Side-chain preferences of a helical minibinder against an RloB-like protein

The surface that the binder covers on this RloB-like protein from Alphaproteobacteria consists mainly of a loop and the helix that follows it. The loop offers arginine side chains and exposed backbone groups, while the helix presents a leucine among small and polar residues. The binder is a 64-residue miniprotein that meets this surface with its second and third helices and the loop between them. Nothing here is measured in the laboratory, and every structure and effect comes from computational prediction.

Target sequence: MSRQKRKVVPQRRRIFVGCEGESEQGYVALLTRLAETQRLAVHLDAVLLQPGGGDPSSLVDLAIKRAGEREKRHGAFEGRFILLDDDKLGISPDRDARITPAANKAGLGLIWQHTCHEALLLRHLEGCAQRRPGSTALAMTALSQAWPGYRKGMPAARLAERIDHGAIARAAAVEAALAGLLTTIGFIEPA

Starting binder sequence: MTLREALRKHAEELKDGESFKEFEARLERVLQKNPGPSAEELVALEKEHNAVKEEFQRAKRRRR

Predicted structure:
Amino acid sequence: MSRQKRKVVPQRRRIFVGCEGESEQGYVALLTRLAETQRLAVHLDAVLLQPGGGDPSSLVDLAIKRAGEREKRHGAFEGRFILLDDDKLGISPDRDARITPAANKAGLGLIWQHTCHEALLLRHLEGCAQRRPGSTALAMTALSQAWPGYRKGMPAARLAERIDHGAIARAAAVEAALAGLLTTIGFIEPA
Amino acid sequence: MTLREALRKHAEELKDGESFKEFEARLERVLQKNPGPSAEELVALEKEHNAVKEEFQRAKRRRR
């Protein structure tokens, strides 16, 4: 009878990433895929923030709650982040004002997607780092033009067909908040 | 009519009292009517749209 030797599990740095929708989860899964190919010892916990109020303040509150619950069950996160669209800012100024203080208190890094997730994806593409579509409609049109095969909610393997490590580096150069997450993962060195 | 011409006409129709949301709804309709824009057209559109957006936000701040 063979006795299976207890496997030493490598210590993986756990990182929380709050995701408003499935498209953001797909992007975090892509980052996981890229981290694995570089043998980075990280676990990206891509947590879908649903059901929620849908506004940025409610999403931040939910992310803080979900991160706390997961820390109780599985141990501390070495980093906490949330991906947020900025297209709903300004609708409720009083609620908007609570976002940064709550995030700071909880150690939650805010990654604002100007103006939406698809605009962030667009800036990963060669030649597109300086693109700044000011509405979701413009962002979707621009991304579809630059990436005809793009579909919302694409799985990581399909995203990887266009977004490699070079694309990540390009985006990091123009997306300071995203660069914070990428540094924490180990894709890029601290500034 | 080119997308650039349509956007310029669209921006010119922005009037005192029109919401930015109404402006963006008109933009969405223009995009639907002009499928397949070039990268050059989209870059130009982004600049013009962002200028209109900034002008609206500046005017909003003055009214406070």

In the starting model, the binder's Leu27, Leu31, Leu45 and His49 gather around target Leu138. Further along the target helix, binder Glu28 and Leu31 meet Ala137, Pro37 meets Thr141, and Leu42 rests against Thr141, Ala142 and Gln145. At the target loop, binder Val43 touches Arg131 and Glu46 forms a salt bridge with it. Binder Glu46 and Asn50 hydrogen bond to the backbone of Arg132, and Lys53 to that of Gly134. All substitutions are made in the binder. Each mutant is built from and compared with the reference, the best design so far, which is initially the starting sequence.

Changing leucine 42 to phenylalanine, in the third helix, is predicted to weaken binding greatly. The leucine lies against target Thr141, Ala142 and Gln145, whereas the mutant cannot be placed on the target with confidence. A rigid aromatic ring may be too bulky here, although no specific clash can be read from so uncertain a model.

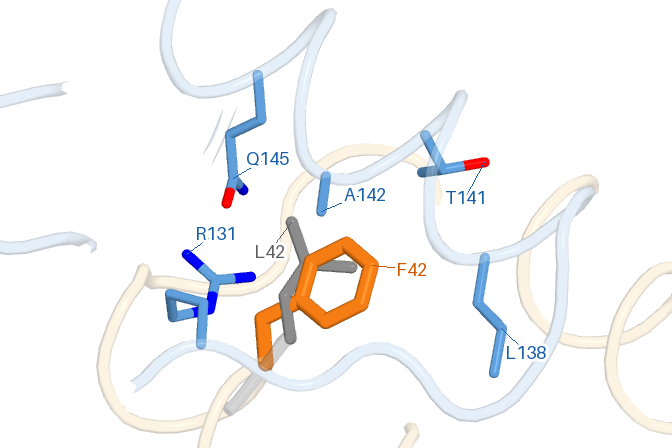
Leucine 42 to phenylalanine near target Arg131, Leu138, Thr141, Ala142 and Gln145, with the old side chain in gray, the new one in orange and target residues in blue. These views use one predicted model apiece and draw its polar contacts as dashes; the text follows the consensus of the predictions, so the two can differ.

With glutamate 24 to glutamine and asparagine 50 to serine together, predicted affinity is much lower. In the reference, Glu24 in the second helix only grazes target Gly134 and Ser135, while Asn50 in the third hydrogen bonds to the Arg132 backbone. This mutant also lacks a reliable bound arrangement. Serine may be too short to make that bond, but the charge removed at position 24 could matter as well.

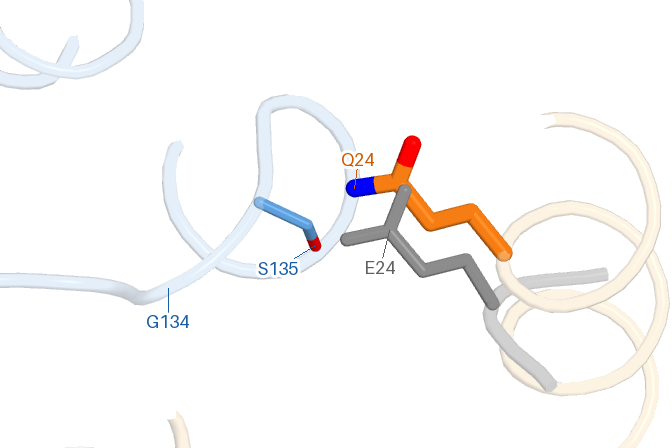
Glutamate 24 to glutamine, with target Gly134 and Ser135.

Combining proline 37 to glutamate with valine 43 to isoleucine lowers predicted affinity. Proline in the connecting loop touches target Thr141, but glutamate finds no lasting partner. Ile43 meets target Arg131 as valine does, and binder Leu42 loses its contact with Ala142. Poorer coverage of the target helix is a plausible cause, though the two substitutions cannot be separated.

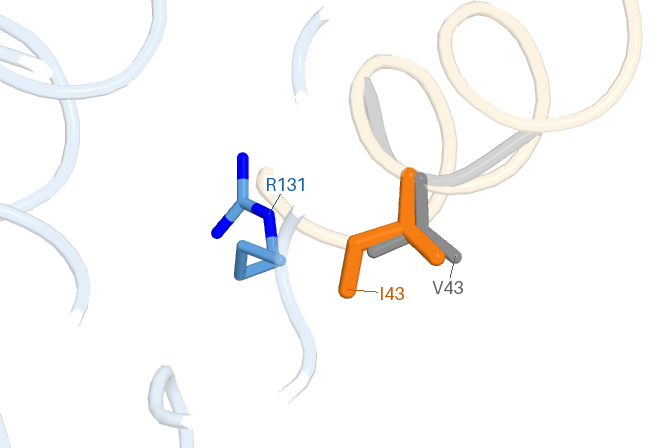
Valine 43 to isoleucine, with target Arg131.

Proline 37 to isoleucine is predicted to strengthen binding. The loop residue exchanges its contact with target Thr141 for a backbone hydrogen bond to Gln145, which binder Leu42 no longer touches. Releasing the proline ring may let the loop settle into a better position. Glutamate makes no such bond in the preceding mutant, so the side chain may matter too. This mutant becomes the reference.

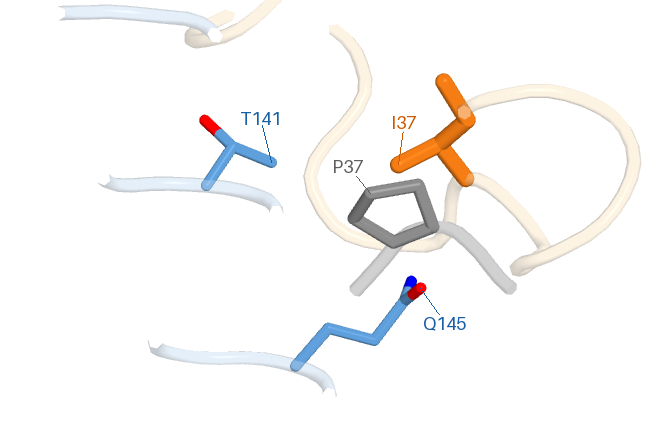
Proline 37 to isoleucine, with target Thr141 and Gln145.

Predicted affinity is higher when alanine 6 is changed to leucine. Neither residue, in the first helix, makes persistent contact with the target, so the interface does not explain the gain. The larger hydrophobic side chain might improve packing within the binder. Leu6 joins Ile37 in the reference.

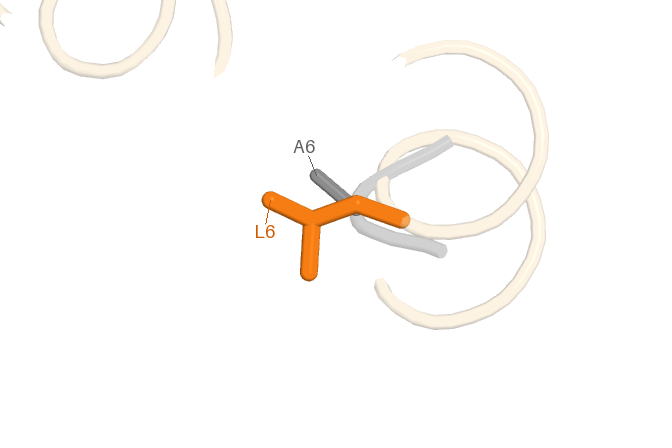
Alanine 6 to leucine, with no target residue close enough to be drawn.

Glutamate 24 to glutamine, paired this time with leucine 31 to phenylalanine, is predicted to weaken binding sharply. Position 24 stays at the margin, brushing target Gly134 as well as Ser135. In the second helix, Phe31 keeps leucine's contact with target Leu138 but not with Ala137, and binder Leu27 loses Leu138. The ring may disturb the cluster around that target leucine. However, both mutants containing Gln24 fare badly, so it cannot be excluded as a cause.

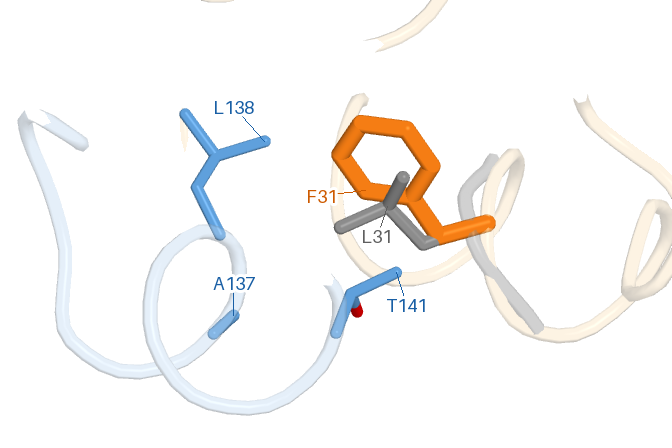
Leucine 31 to phenylalanine, with target Ala137, Leu138 and Thr141.

Leucine 42 to phenylalanine, made in the current reference, again gives much lower predicted affinity. The ring retains leucine's contacts with target Thr141 and Ala142 and also reaches Leu138. Meanwhile, binder Leu45 loses Leu138 and Leu31 loses Ala137. The larger residue appears to gain its contact at its neighbors' expense, which supports crowding as the explanation in both backgrounds.

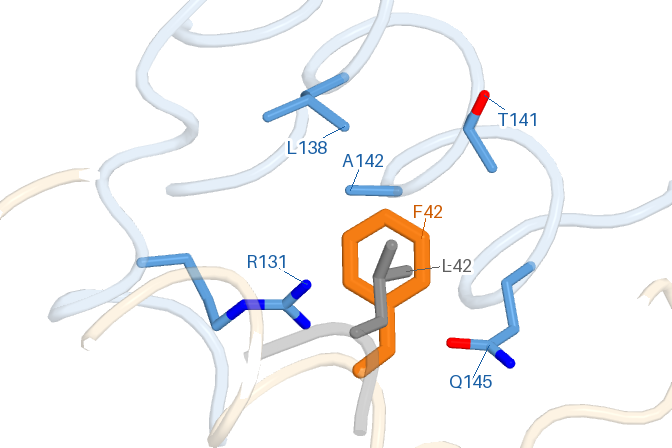
Leucine 42 to phenylalanine, with target Arg131, Leu138, Thr141, Ala142 and Gln145.

Shortening leucine 27 to valine is predicted to weaken binding. Both residues reach target Leu138 from the second helix. Valine is smaller and branches next to the backbone, so it may fit less snugly and support the helix less well. The reference keeps its leucine.

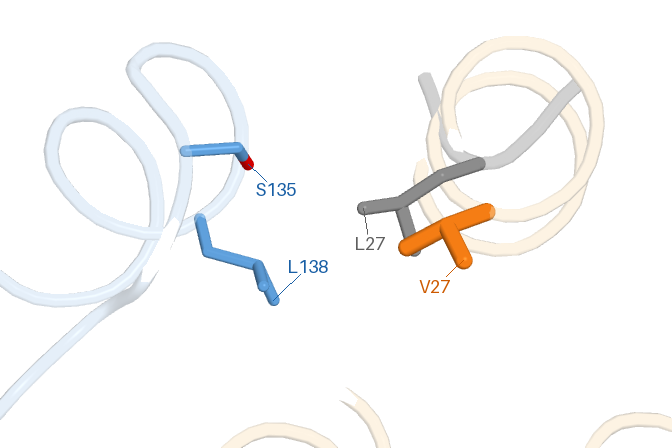
Leucine 27 to valine, with target Ser135 and Leu138.

For glutamate 28 to isoleucine, predicted affinity is lower. Either side chain lies against target Ala137, so the contacts offer no clear explanation. Glutamate can lay its carbon stem on a small nonpolar residue while leaving its charge in water, which may suit this second-helix site better than a branched, wholly hydrophobic group.

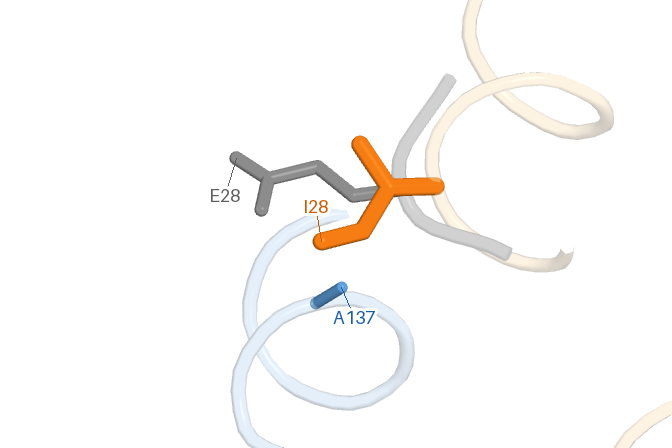
Glutamate 28 to isoleucine, with target Ala137.

Together, glutamate 24 to aspartate and arginine 64 to glutamine are predicted to strengthen binding. Aspartate skims target Ser135 just as glutamate does, and the C-terminal residue has no stable target partner in either form. The pair preserves the acid at position 24 and removes a positive charge, which might help against an arginine-bearing surface. The contacts do not account for the gain, and neither substitution can be credited alone. Both enter the reference.

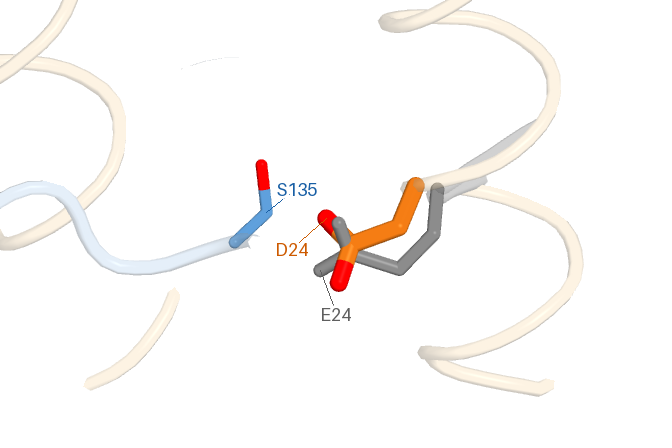
Glutamate 24 to aspartate, with target Ser135.

Substituting lysine 15 to proline lowers predicted affinity. Neither residue engages the target from the first helix, although binder Asp24 now sits more closely against target Ser135. Proline lacks the backbone amide hydrogen used in helical bonding, so a disturbed binder fold may outweigh that added contact.

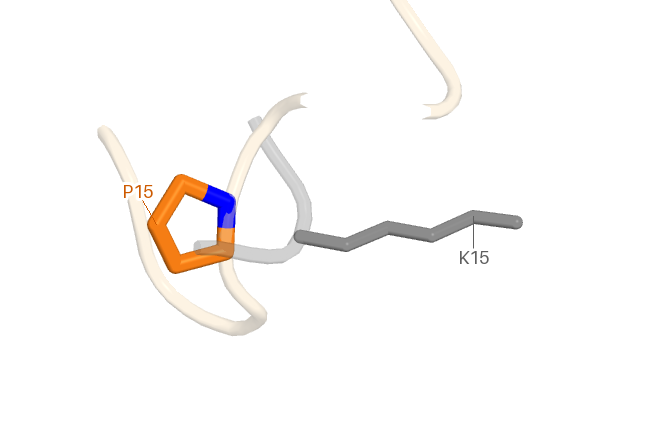
Lysine 15 to proline, with no target residue close enough to be drawn.

Glutamate 28 to proline is also predicted to weaken binding. The contact with target Ala137 survives, as it does with isoleucine. Both replacements remove the charge and are less suited to a helix than glutamate, particularly proline, and either property could underlie the losses.

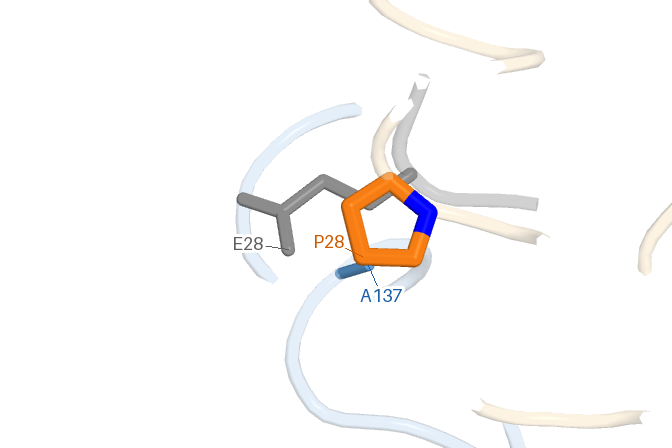
Glutamate 28 to proline, with target Ala137.

Predicted affinity is far lower with leucine 27 to methionine. Methionine still touches target Leu138, so no lost contact explains the size of the effect. Since the shorter valine and the longer, more flexible methionine both fall behind, the site seems to depend on the shape of leucine as well as its hydrophobicity.

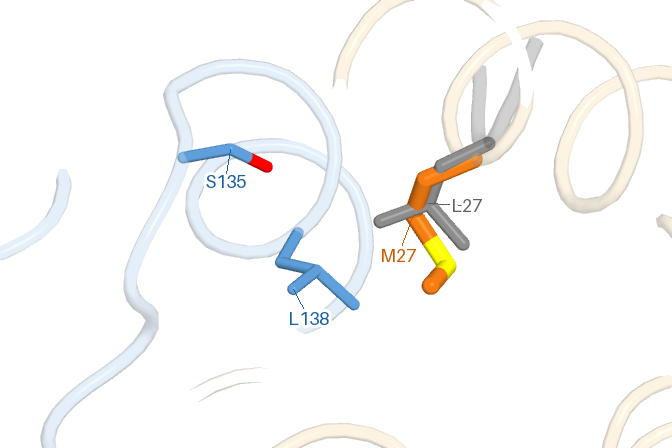
Leucine 27 to methionine, with target Ser135 and Leu138.

Changing leucine 31 to isoleucine is predicted to weaken binding substantially. Isoleucine keeps the contacts with target Ala137 and Leu138 and adds Thr141. The two residues are isomers, so moving the branch toward the backbone presumably spoils the local fit or strains the helix. Touching more of the target does not necessarily mean fitting it better.

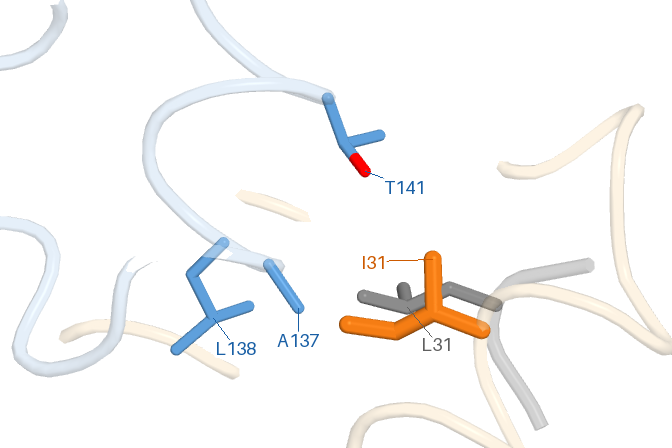
Leucine 31 to isoleucine, with target Ala137, Leu138 and Thr141.

Alanine 39 to proline with glutamine 57 to glutamate leaves predicted affinity essentially unchanged. Both sites belong to the third helix. Position 39 only brushes target Gln145 before and after, and position 57 has no sustained target contact with either residue. Neither substitution is carried forward.

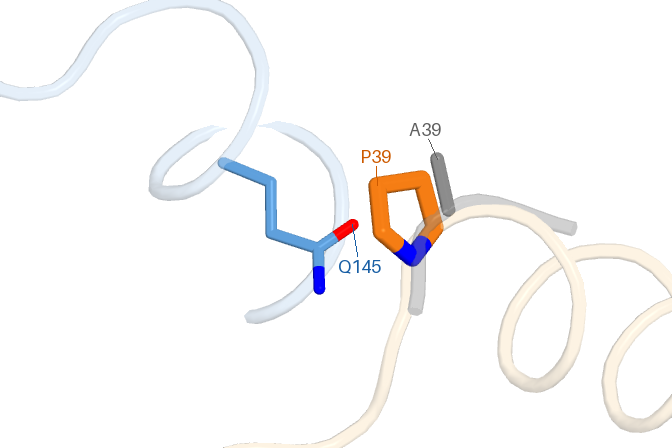
Alanine 39 to proline, with target Gln145.

A mutant carrying leucine 14 to tyrosine and lysine 53 to glutamine has much lower predicted affinity. Position 14, in the first helix, forms no regular target contact either way, and Gln53 preserves lysine's hydrogen bond to the backbone of target Gly134. Tyrosine may disrupt the binder's own packing, or the neutral glutamine may make a weaker bond, but the contacts do not distinguish these possibilities.

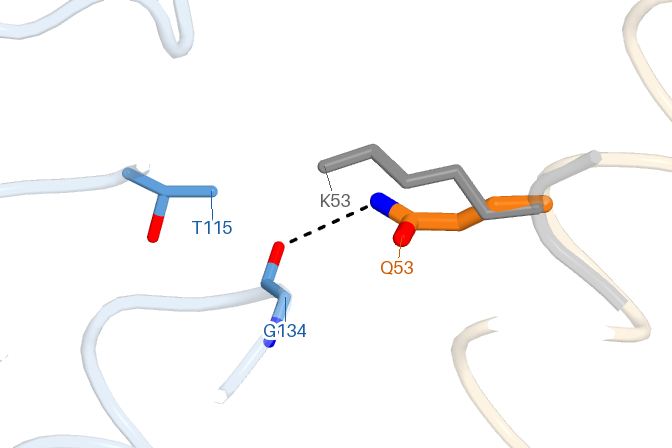
Lysine 53 to glutamine, with target Thr115 and Gly134.

Glutamate 28 to glutamine combined with glutamate 46 to aspartate is predicted to weaken binding severely. Gln28 still meets target Ala137. In the reference, Glu46 lies along target Arg131, Arg132 and Pro133, with a salt bridge to Arg131 and a hydrogen bond to the Arg132 backbone. Asp46 gives these up for a bond to the Gly134 backbone, and binder Asn50 also loses its bond to Arg132. The shorter acid probably cannot sustain this network, although the lost charge at position 28 may contribute.

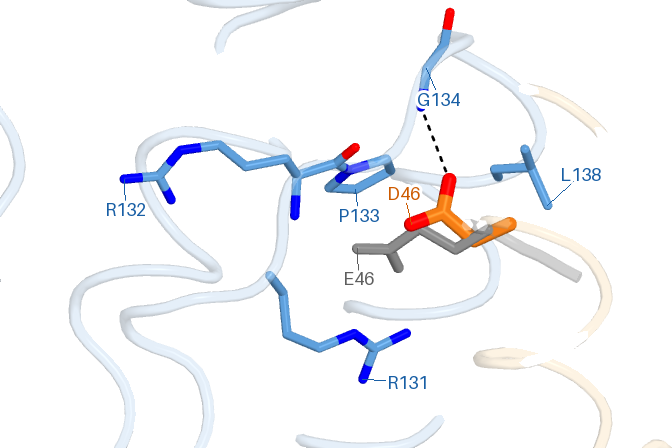
Glutamate 46 to aspartate, with target Arg131, Arg132, Pro133, Gly134 and Leu138.

On its own, alanine 39 to proline makes little difference to predicted affinity. The light touch on target Gln145 persists. This site lies at the beginning of the third helix, where proline is generally tolerated. The similar result with Glu57 present suggests that it too has little effect. The reference is unchanged.

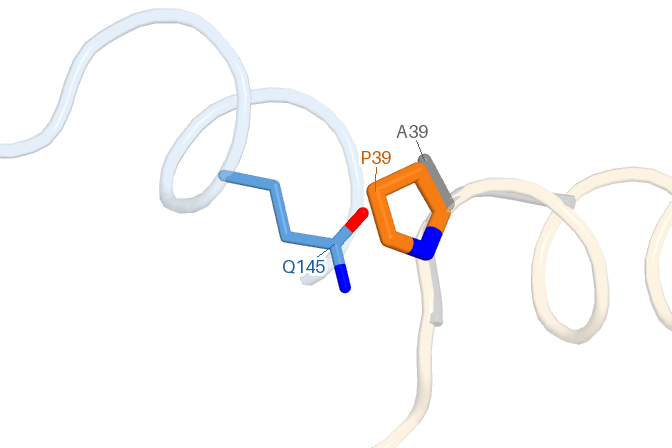
Alanine 39 to proline, with target Gln145.

The best design therefore carries alanine 6 to leucine, glutamate 24 to aspartate, proline 37 to isoleucine and arginine 64 to glutamine. Its predicted affinity is much higher than that of the starting binder, and its interface is modeled with confidence.

Final binder sequence: MTLRELLRKHAEELKDGESFKEFDARLERVLQKNPGISAEELVALEKEHNAVKEEFQRAKRRRQ

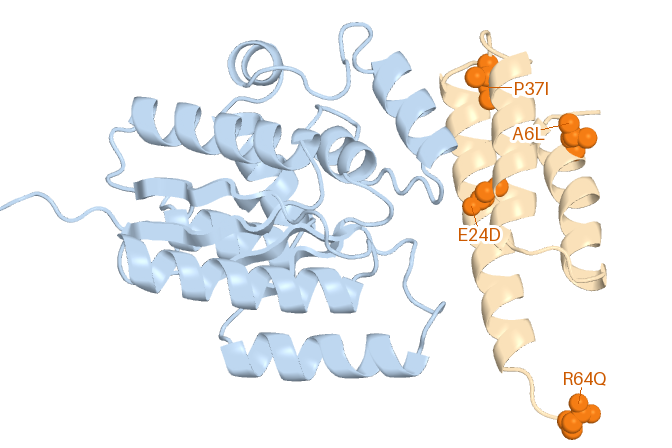
The whole final complex, with the target in pale blue, the binder in pale orange and side chains that differ from the start as orange spheres.

Against the target helix, the predictions favor leucine at binder positions 27, 31 and 42, covering target Ala137, Leu138, Thr141 and Ala142, with binder Leu45 and His49 as untested partners around Leu138. They also favor glutamate at position 28 and isoleucine at 37, whose backbone bonds to target Gln145. At the target loop, they support keeping the full reach of binder Glu46 toward Arg131 and Arg132, with Asn50 and Lys53 donating hydrogen bonds to the target backbone, although this evidence comes only from paired substitutions. Outside the main contacts, they favor binder Leu6 and the combination of Asp24 and Gln64. They argue against aromatic or differently shaped replacements for the tested interface leucines, against shortening the polar side chains that hold the target loop, and against proline at helical positions 15 and 28.